A binder for this site on a DUF374 domain-containing protein from Desulfonatronum faces a mixed chemical problem. Exposed hydrophobic side chains need covering, yet they lie among arginines, lysines and glutamates, whose charges are costly to bury without a partner.

Target sequence: MGFRVNPLWFVPPAVLFTKVLSRTLRFSQEGLEDVEGMRREVPMVVPIWHDELFPLIYLHRNQGAVAVVSQSRDGEFLSQVLTRFGIQLARGSSRRGGVAALIAARKEMRVRNADVVVTVDGPRGPRHKVKEGAVYLAAKTGAPLIPLRVFMSRSFVFQKAWDKFQLPWPGARCRVVYGRPYRVQAEMTAEEMARECSRLEGLLNALGT

Starting binder, a 67-residue minibinder: MSFPEFFYYYGRKYIEEFGFDEEDENYDEQVKEFVREFKEMLKRNGFDEEFDEEDAKFFIRQYYKNQ

Here is the predicted structure of the unmutated complex.
């Protein structure tokens, strides 16, 4: 006899797990001073690698941030979990609806002055290859891009996942490194867009190393 | 239905049925018409998200890039 399990039944335990684990983590933040003064005056676009996102849920909780992640049937689950941490998931439809999520995030940037975190290589990779979404959003809004990396002293790595997702071990030191804010030109050609994506990718790969 | 579901369903369908070509000399005019029609559809369905020609061109490029 099998039980049919509604995935949403796992929201409360997922939230509890995330809270408990995150309270054991030891955060340090590098480069925050260059970002902090700007943060309250303008909305920012924060590109990150998908595999590094877990510690940021707790660290940046209750700051009104918007997360841009491609949605699927599990998007409601993720949305409910993130909401419990004061993070809004920008709504996309299926795996094909990423542009809609960016437009929704832009609205939140304008209306609520919300910062937007974008996993720039996900959800389907290739791992650590920058897609256009964050650069487009920054170009369209004039908002600064702040590349961000997270280095965990110990983590469980999901080797079979496309991004090799990292879940920090209890008590892990999480070193969060903020890049220098920069802006991109509005109204880019396709070639200019590709160059800006390569620039961001280089910045993310180099940051904190 | 949500904005992203609406956007995907109707916007993608428009692009697929129209068949945009960036090298067409009338591309900019075609994009303007897309924007005009899509904005009317958004309004009729109670969505207030902004959508302009740059958004449309980005959407079109993403559609063909992901084929």
């Amino acid at each position: 006899m099998g039980f049919r399990v509604n995935p949403l039944w796992f929201v409360p335990p997922a939230v509890l797990f995330t809270k408990v684990l995150s309270r054991t983590l030891r955060f340090s933040q590098e480069g925050l001073e260059d970002v902090e003064g700007m943060r309250r005056e303008v909305p920012m676009v924060v590109p990150i690698w998908h595999d590094e996102l877990f510690p940021l849920i707790y660290l940046h909780r209750n700051q009104g941030a918007v997360a841009v992640v491609s949605q699927s049937r599990d998007g409601e689950f993720l949305s409910q979990v993130l909401t419990r941490f004061g993070i809004q998931l920008a709504r996309g439809s299926s795996r094909r609806g990423g542009v809609a999520a960016l437009i929704a995030a832009r609205k939140e940037m304008r209306v609520r002055n919300a910062d937007v975190v974008v996993t720039v290589d996900g959800p389907r990779g290739p791992r650590h290859k920058v897609k256009e979404g964050a650069v487009y959003l920054a170009a369209k809004t004039g908002a600064p891009l702040i590349p961000l990396r997270v280095f965990m002293s110990r983590s469980f790595v999901f080797q079979k996942a496309w991004d090799k997702f990292q879940l920090p071990w209890p008590g892990a030191r999480c070193r969060v490194v903020y890049g220098r804010p920069y802006r991109v030109q509005a109204e880019m050609t396709a070639e200019e867009m590709a160059r800006e994506c390569s620039r961001l990718e280089g910045l993310l790969n180099a940051l904190g190393t | 239905m949500s904005f992203p579901e609406f956007f995907y369903y109707y916007g993608r369908k428009y692009i697929e049925e129209f068949g945009f070509d960036e090298e067409d000399e009338n591309y900019d005019e075609q994009v303007k018409e897309f924007v005009r029609e899509f904005k009317e559809m958004l309004k009729r369905n109670g969505f207030d998200e902004e959508f302009d020609e740059e958004d449309a061109k980005f959407f079109i490029r993403q559609y063909y890039k992901n084929q």

Every structure here is computed, and every binding outcome is inferred from those models rather than measured.

At the start, the binder's first and third helices cover the target's Val99, Ala100, Leu102 and Ile103. An acidic binder loop leading into the third helix faces the target's Arg106, Lys107, Arg110 and Lys140. Each variant is made from the best design so far and compared with it.

Problem: Does R61N/Q62L make this a weaker binder in the prediction?

Solution: Yes, weaker. In the binder's third helix, Gln62 lies against the target's Val99 and hydrogen-bonds to its Glu132. Leucine cannot form that bond and only grazes these residues, which may explain the loss. Position 61 has no lasting contact before or after.

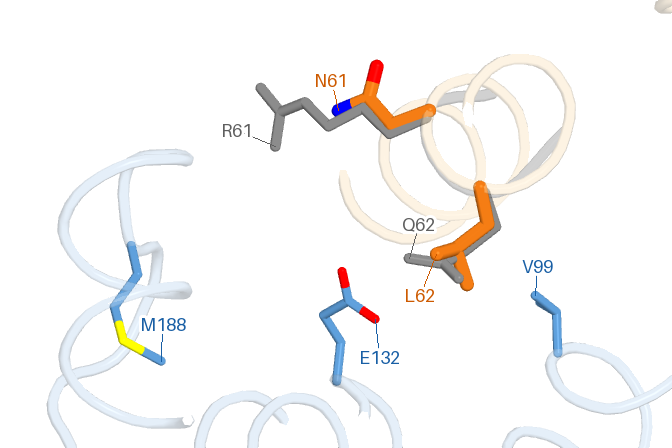
Q62L and R61N near the target's Val99, Glu132 and Met188, with old side chains gray, new ones orange and target residues blue. Throughout, dashed lines are the polar contacts of just the one model drawn; the text goes by what most predictions agree on, which may be fewer bonds.

Problem: Would you expect Y8W/D55Y to loosen the binder's hold on the target?

Solution: Yes, the predicted hold loosens greatly, and no reliable binding position emerges. Tyr8, in the binder's first helix, touches the target's Ser93 and hydrogen-bonds to Arg96. Asp55, in the third helix, pairs with the target's Arg106 and hydrogen-bonds to Tyr136. The mutations remove a hydroxyl and a charge while adding bulk, and either could be responsible.

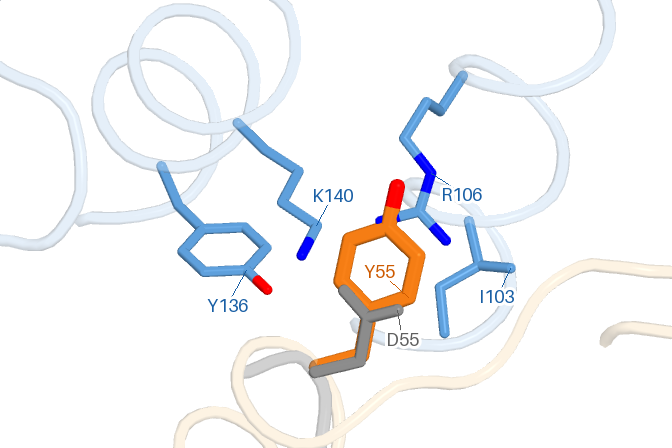
D55Y laid onto the earlier pose, beside the target's Ile103, Arg106, Tyr136 and Lys140.

Problem: After E50D/D55E, does predicted binding go down?

Solution: Yes, far down, and the binder can no longer be placed with confidence. Its loop residue Glu50 originally makes a salt bridge with the target's Arg110 and a backbone hydrogen bond with Arg106. Both mutations preserve charge, so side-chain length probably matters at one or both positions.

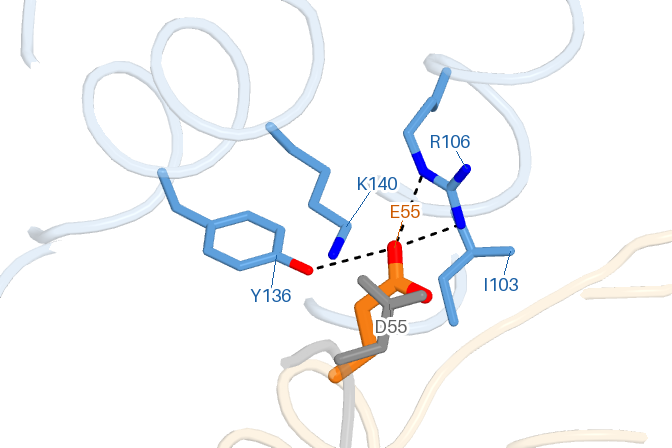
D55E beside the target's Ile103, Arg106, Tyr136 and Lys140.

Problem: Is E5D/F7L worth making?

Solution: Probably not; binding is predicted to fall. In the binder's first helix, Phe7 covers the target's Val99, Ala100 and Ile103, whereas Leu7 reaches only Ala100. Position 5 just brushes the target's Ser93 either way, and the binder's Glu50 loses its bridge to Arg110. Poorer hydrophobic coverage is a plausible cause.

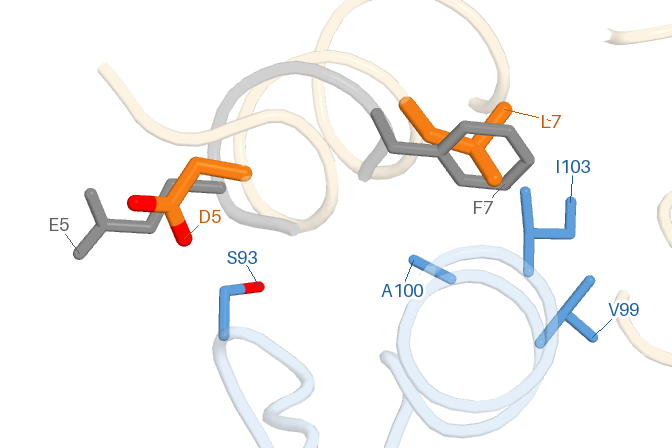
F7L and E5D near the target's Ser93, Val99, Ala100 and Ile103.

Problem: Does E50Y/F59H weaken the modelled binding?

Solution: Yes, severely, leaving no trustworthy arrangement of the complex. Tyrosine removes the binder's charge opposite the target's Arg110. Histidine puts a more polar ring in the third helix, where Phe59 rests on the target's Val99. Either mismatch could contribute.

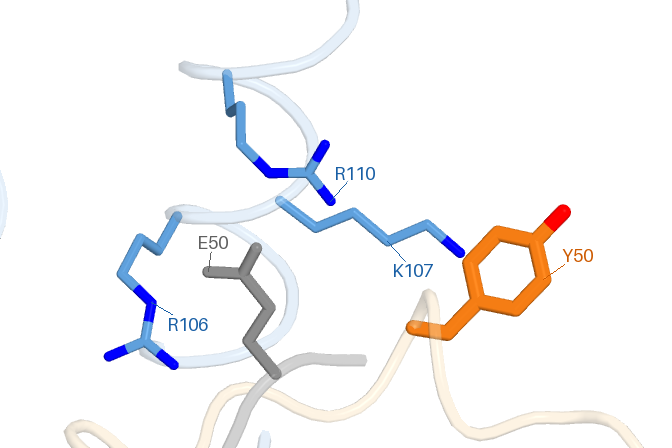
E50Y laid onto the earlier pose, beside the target's Arg106, Lys107 and Arg110.

Problem: Would you expect E50K/D55E to loosen the hold?

Solution: Yes, the computed hold is far looser, with no dependable docking. The binder's Lys50 would bring a positive charge toward the target's Arg106 and Arg110. However, D55E also fares badly when paired with an acidic residue 50, so repulsion need not be the whole explanation.

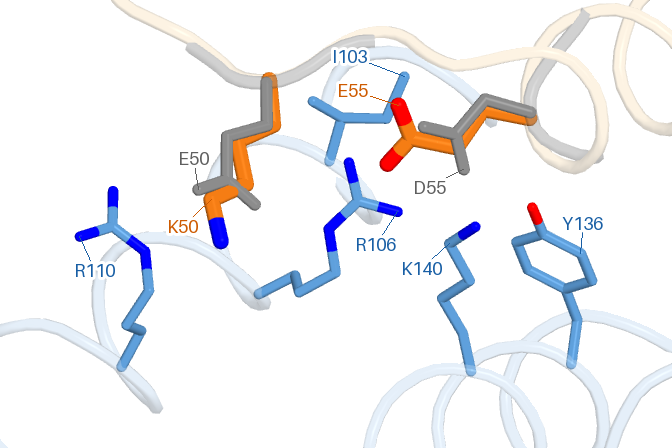
D55E and E50K laid onto the earlier pose, near the target's Arg106, Arg110, Tyr136 and Lys140.

Problem: With D48P/F58N, does binding drop in the model?

Solution: Yes, steeply, and the binder's placement becomes uncertain. Its loop residue Asp48 originally pairs with the target's Lys107, which proline cannot do. Phe58, in the third helix, nestles among the target's Val99, Leu102, Glu132 and Tyr136. A small, polar asparagine would probably fill that space poorly.

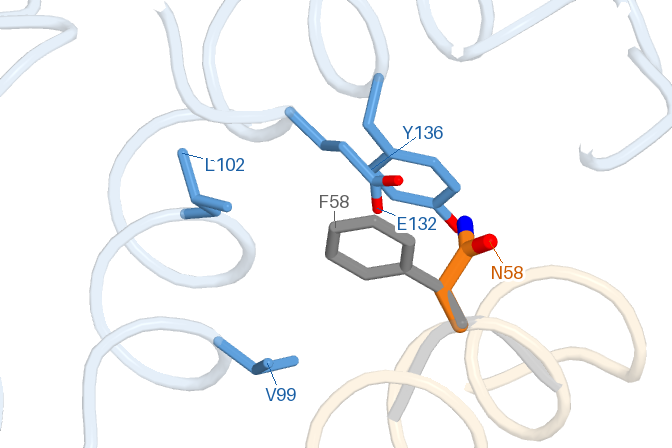
F58N laid onto the earlier pose, among the target's Val99, Leu102, Glu132 and Tyr136.

Problem: Is there anything to gain from D48P/E49Q?

Solution: Probably not; a large loss of binding is predicted. The binder's Asp48 and Glu49 both form salt bridges with the target's Lys107. Pro48 makes no lasting contact, and Gln49 keeps only its packing against the target's Ile103. Lys107 thus loses these acidic partners, and proline may also constrain the loop.

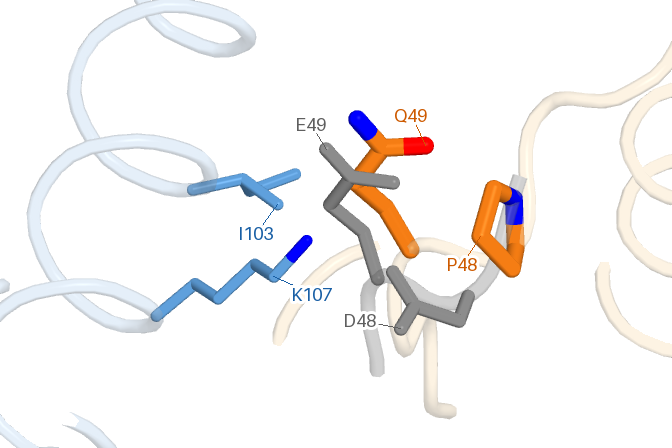
E49Q and D48P beside the target's Ile103 and Lys107.

Problem: Does E5Y/E54S make this a weaker binder in the prediction?

Solution: No, a stronger one. Glu54, early in the binder's third helix, pairs with the target's Lys140 but also presses against its negatively charged Glu187. Ser54 hydrogen-bonds to Lys140 without that likely repulsion. In the first helix, Tyr5 settles against the target's Ser93, which Glu5 only skims. Either mutation may supply the gain, which comes although the binder's Phe51 leaves Ile103. This variant becomes the best design so far.

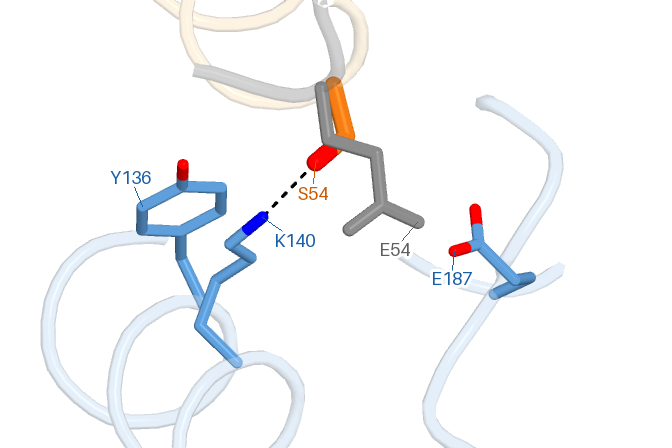
E54S beside the target's Tyr136, Lys140 and Glu187.

Problem: Would you expect P4A/M41A to loosen the hold?

Solution: No, the predicted hold tightens. In the binder's first helix, Pro4 touches the target's Arg91 and Gly92, while Ala4 keeps only Gly92. The neighboring Phe3 trades the target's Ile103 for Ala104. Position 41, in the second helix, has no regular target contact either way. The helices may seat better, but the contacts do not clearly explain the gain. Both mutations are carried forward, joining E5Y/E54S.

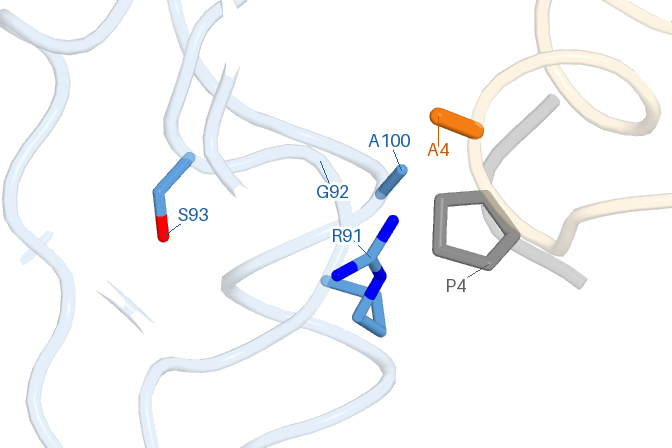
P4A near the target's Arg91, Gly92, Ser93 and Ala100.

Problem: After F3E/N66Q, does predicted binding go down?

Solution: Yes, a long way, and the binder shifts. Its Phe3 lies against the target's Arg91, Ala100 and Ala104, whereas Glu3 pairs with Lys107. The binder's Phe7 loses Ala100, and its Glu49 gives up packing against Ile103 and Lys107 while gaining bridges to Arg106 and Arg110. Position 66 forms no lasting contact. New ion pairs apparently cannot replace the lost packing.

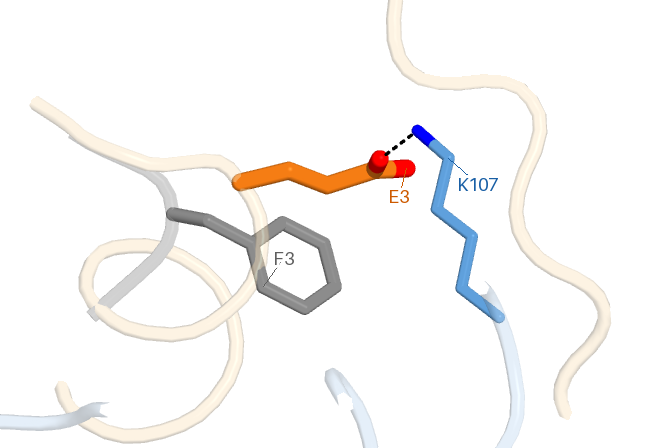
F3E beside the target's Lys107, with the old binder laid onto the new pose.

Problem: Is E49T/E50D worth making?

Solution: Probably not; binding is predicted to fall sharply. The binder's Asp50 gains salt bridges with the target's Arg106 and Arg110. But Thr49 hardly reaches Ile103 and drops Glu49's pairing with Lys107, and the binder's Asp48 loses that lysine too. As with D48P/E49Q, leaving the target's Lys107 without these partners may be costly.

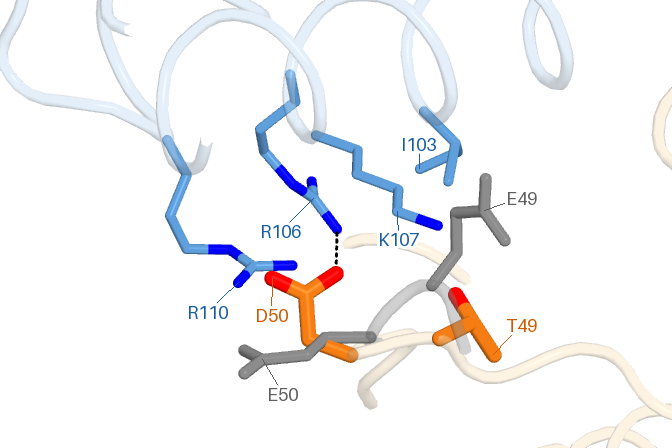
E50D and E49T near the target's Ile103, Arg106, Lys107 and Arg110.

Problem: Does F58L/K65L weaken the modelled binding?

Solution: Yes, it does. The binder's Leu58 retains the target's Val99, Glu132 and Tyr136 but misses Leu102, which the larger ring reaches. Farther along the third helix, Leu65 gives up Lys65's salt bridge with Glu132. The binder's Asp55 also loses a bridge it has by now formed with Lys140. Either mutation could contribute.

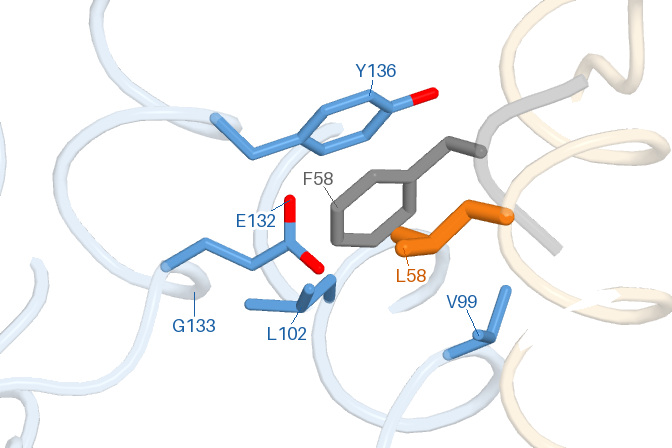
F58L among the target's Val99, Leu102, Glu132, Gly133 and Tyr136.

Problem: Would you expect D55E/F58I to loosen the hold?

Solution: Yes, drastically in the prediction, which finds no convincing fit. In the best design so far, the binder's Asp55 touches the target's Ile103, bridges Arg106 and Lys140, and hydrogen-bonds to Tyr136. Glutamate may be too long for this network, and branched isoleucine may fit poorly where Phe58's flat ring sits.

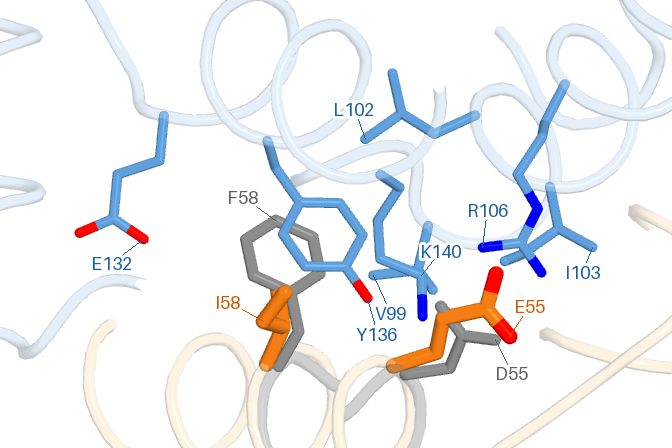
D55E and F58I laid onto the earlier pose, near the target's Val99, Leu102, Arg106, Tyr136 and Lys140.

Problem: With F51Y/D55Y, does binding drop in the model?

Solution: Yes, heavily, and the binder's position is again unresolved. Its loop residue Phe51 has only marginal contact with the target's Arg106, while Tyr55 would replace a well-connected carboxylate with a bulky neutral ring. Position 55 is the likelier cause, though it is never changed alone.

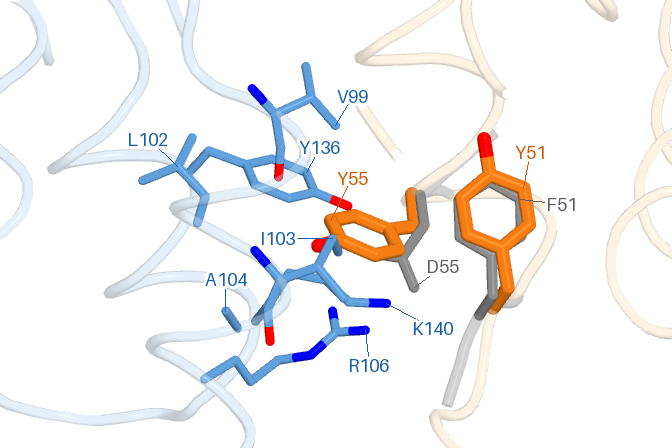
D55Y and F51Y laid onto the earlier pose, near the target's Ile103, Arg106, Tyr136 and Lys140.

Problem: Is there anything to gain from F3I/F58L?

Solution: Probably not; predicted binding falls greatly. The binder's Ile3 only grazes the target's Ala100, losing Arg91 and Ala104, and Leu58 again misses Leu102. The binder's Gln62 and Lys65 let go of Glu132, and its Asp55 loses Lys140. Hydrophobicity alone seems insufficient without the rings' size and shape.

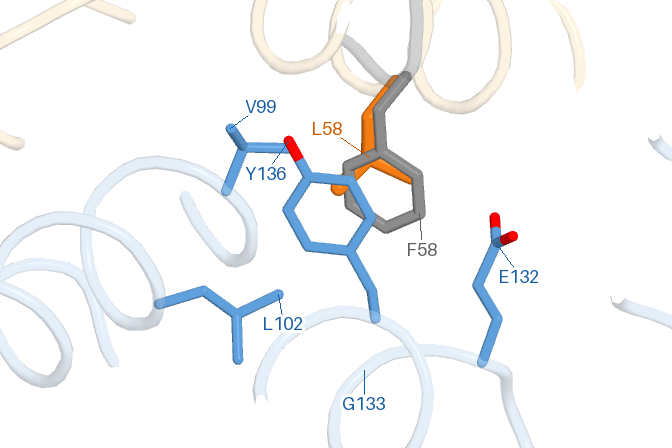
F58L beside the target's Val99, Leu102, Glu132, Gly133 and Tyr136.

Problem: Does F3M/K65A make this a weaker binder in the prediction?

Solution: Yes, much weaker. The binder's Met3 keeps the target's Ala100 and Ala104 and adds Ile103, but loses Arg91. Ala65 cannot pair with the target's Glu132. Since methionine still packs, the contacts only partly explain so large a loss.

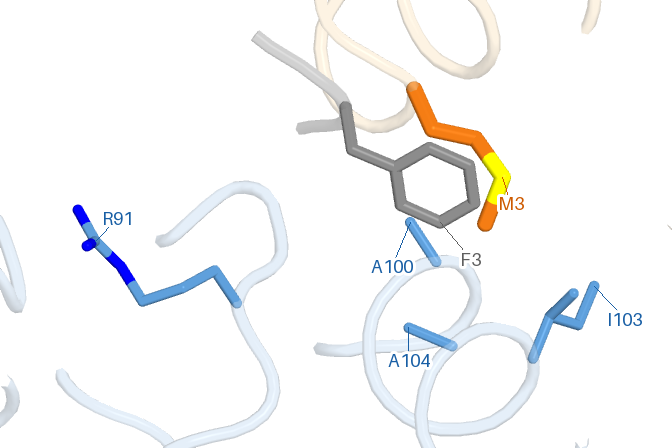
F3M among the target's Arg91, Ala100, Ile103 and Ala104.

The best design overall carries P4A/E5Y/M41A/E54S. It is predicted to bind far better than the starting design, with a confidently modelled interface.

Final sequence: MSFAYFFYYYGRKYIEEFGFDEEDENYDEQVKEFVREFKEALKRNGFDEEFDESDAKFFIRQYYKNQ

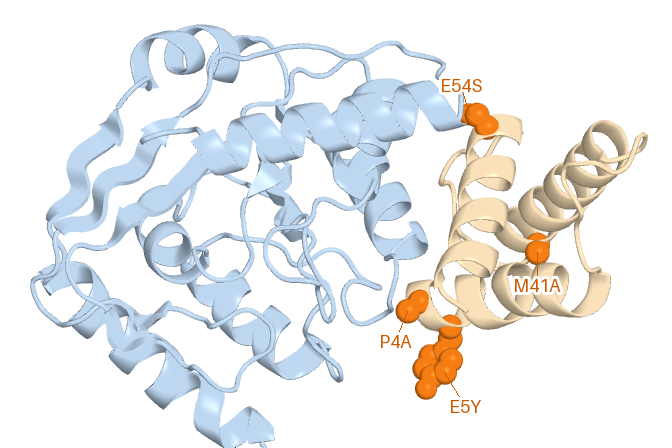
The final complex, with the target pale blue, the binder pale orange and side chains that differ from the start as orange spheres.

Because the mutations come in pairs, the lessons for single positions are inferences. The predictions favor aromatic cover for the target's hydrophobic patch: the binder's Phe3 over Ala100 and Ala104, Phe7 over Ala100 and Ile103, Phe58 between Val99, Leu102 and Tyr136, and Phe59 against Val99.

Around that patch, they favor well-placed polar partners. The binder's Asp48 and Glu49 meet the target's Lys107, Glu50 makes a backbone hydrogen bond with Arg106, and Asp52 meets Lys140. The short, acidic Asp55 links the target's Arg106, Tyr136 and Lys140, while the binder's Gln62 and Lys65 attend to Glu132. A small, neutral residue such as Ser54 appears to suit the gap between the target's Lys140 and Glu187. Ala4, Tyr5 and Ala41 accompany the predicted gains, though of these only Ala4 keeps a clear target contact in the final model.

The predictions argue against shrinking the interface rings, lengthening or neutralizing Asp55, stripping partners from the target's Lys107 or Glu132, and trading hydrophobic packing for extra salt bridges.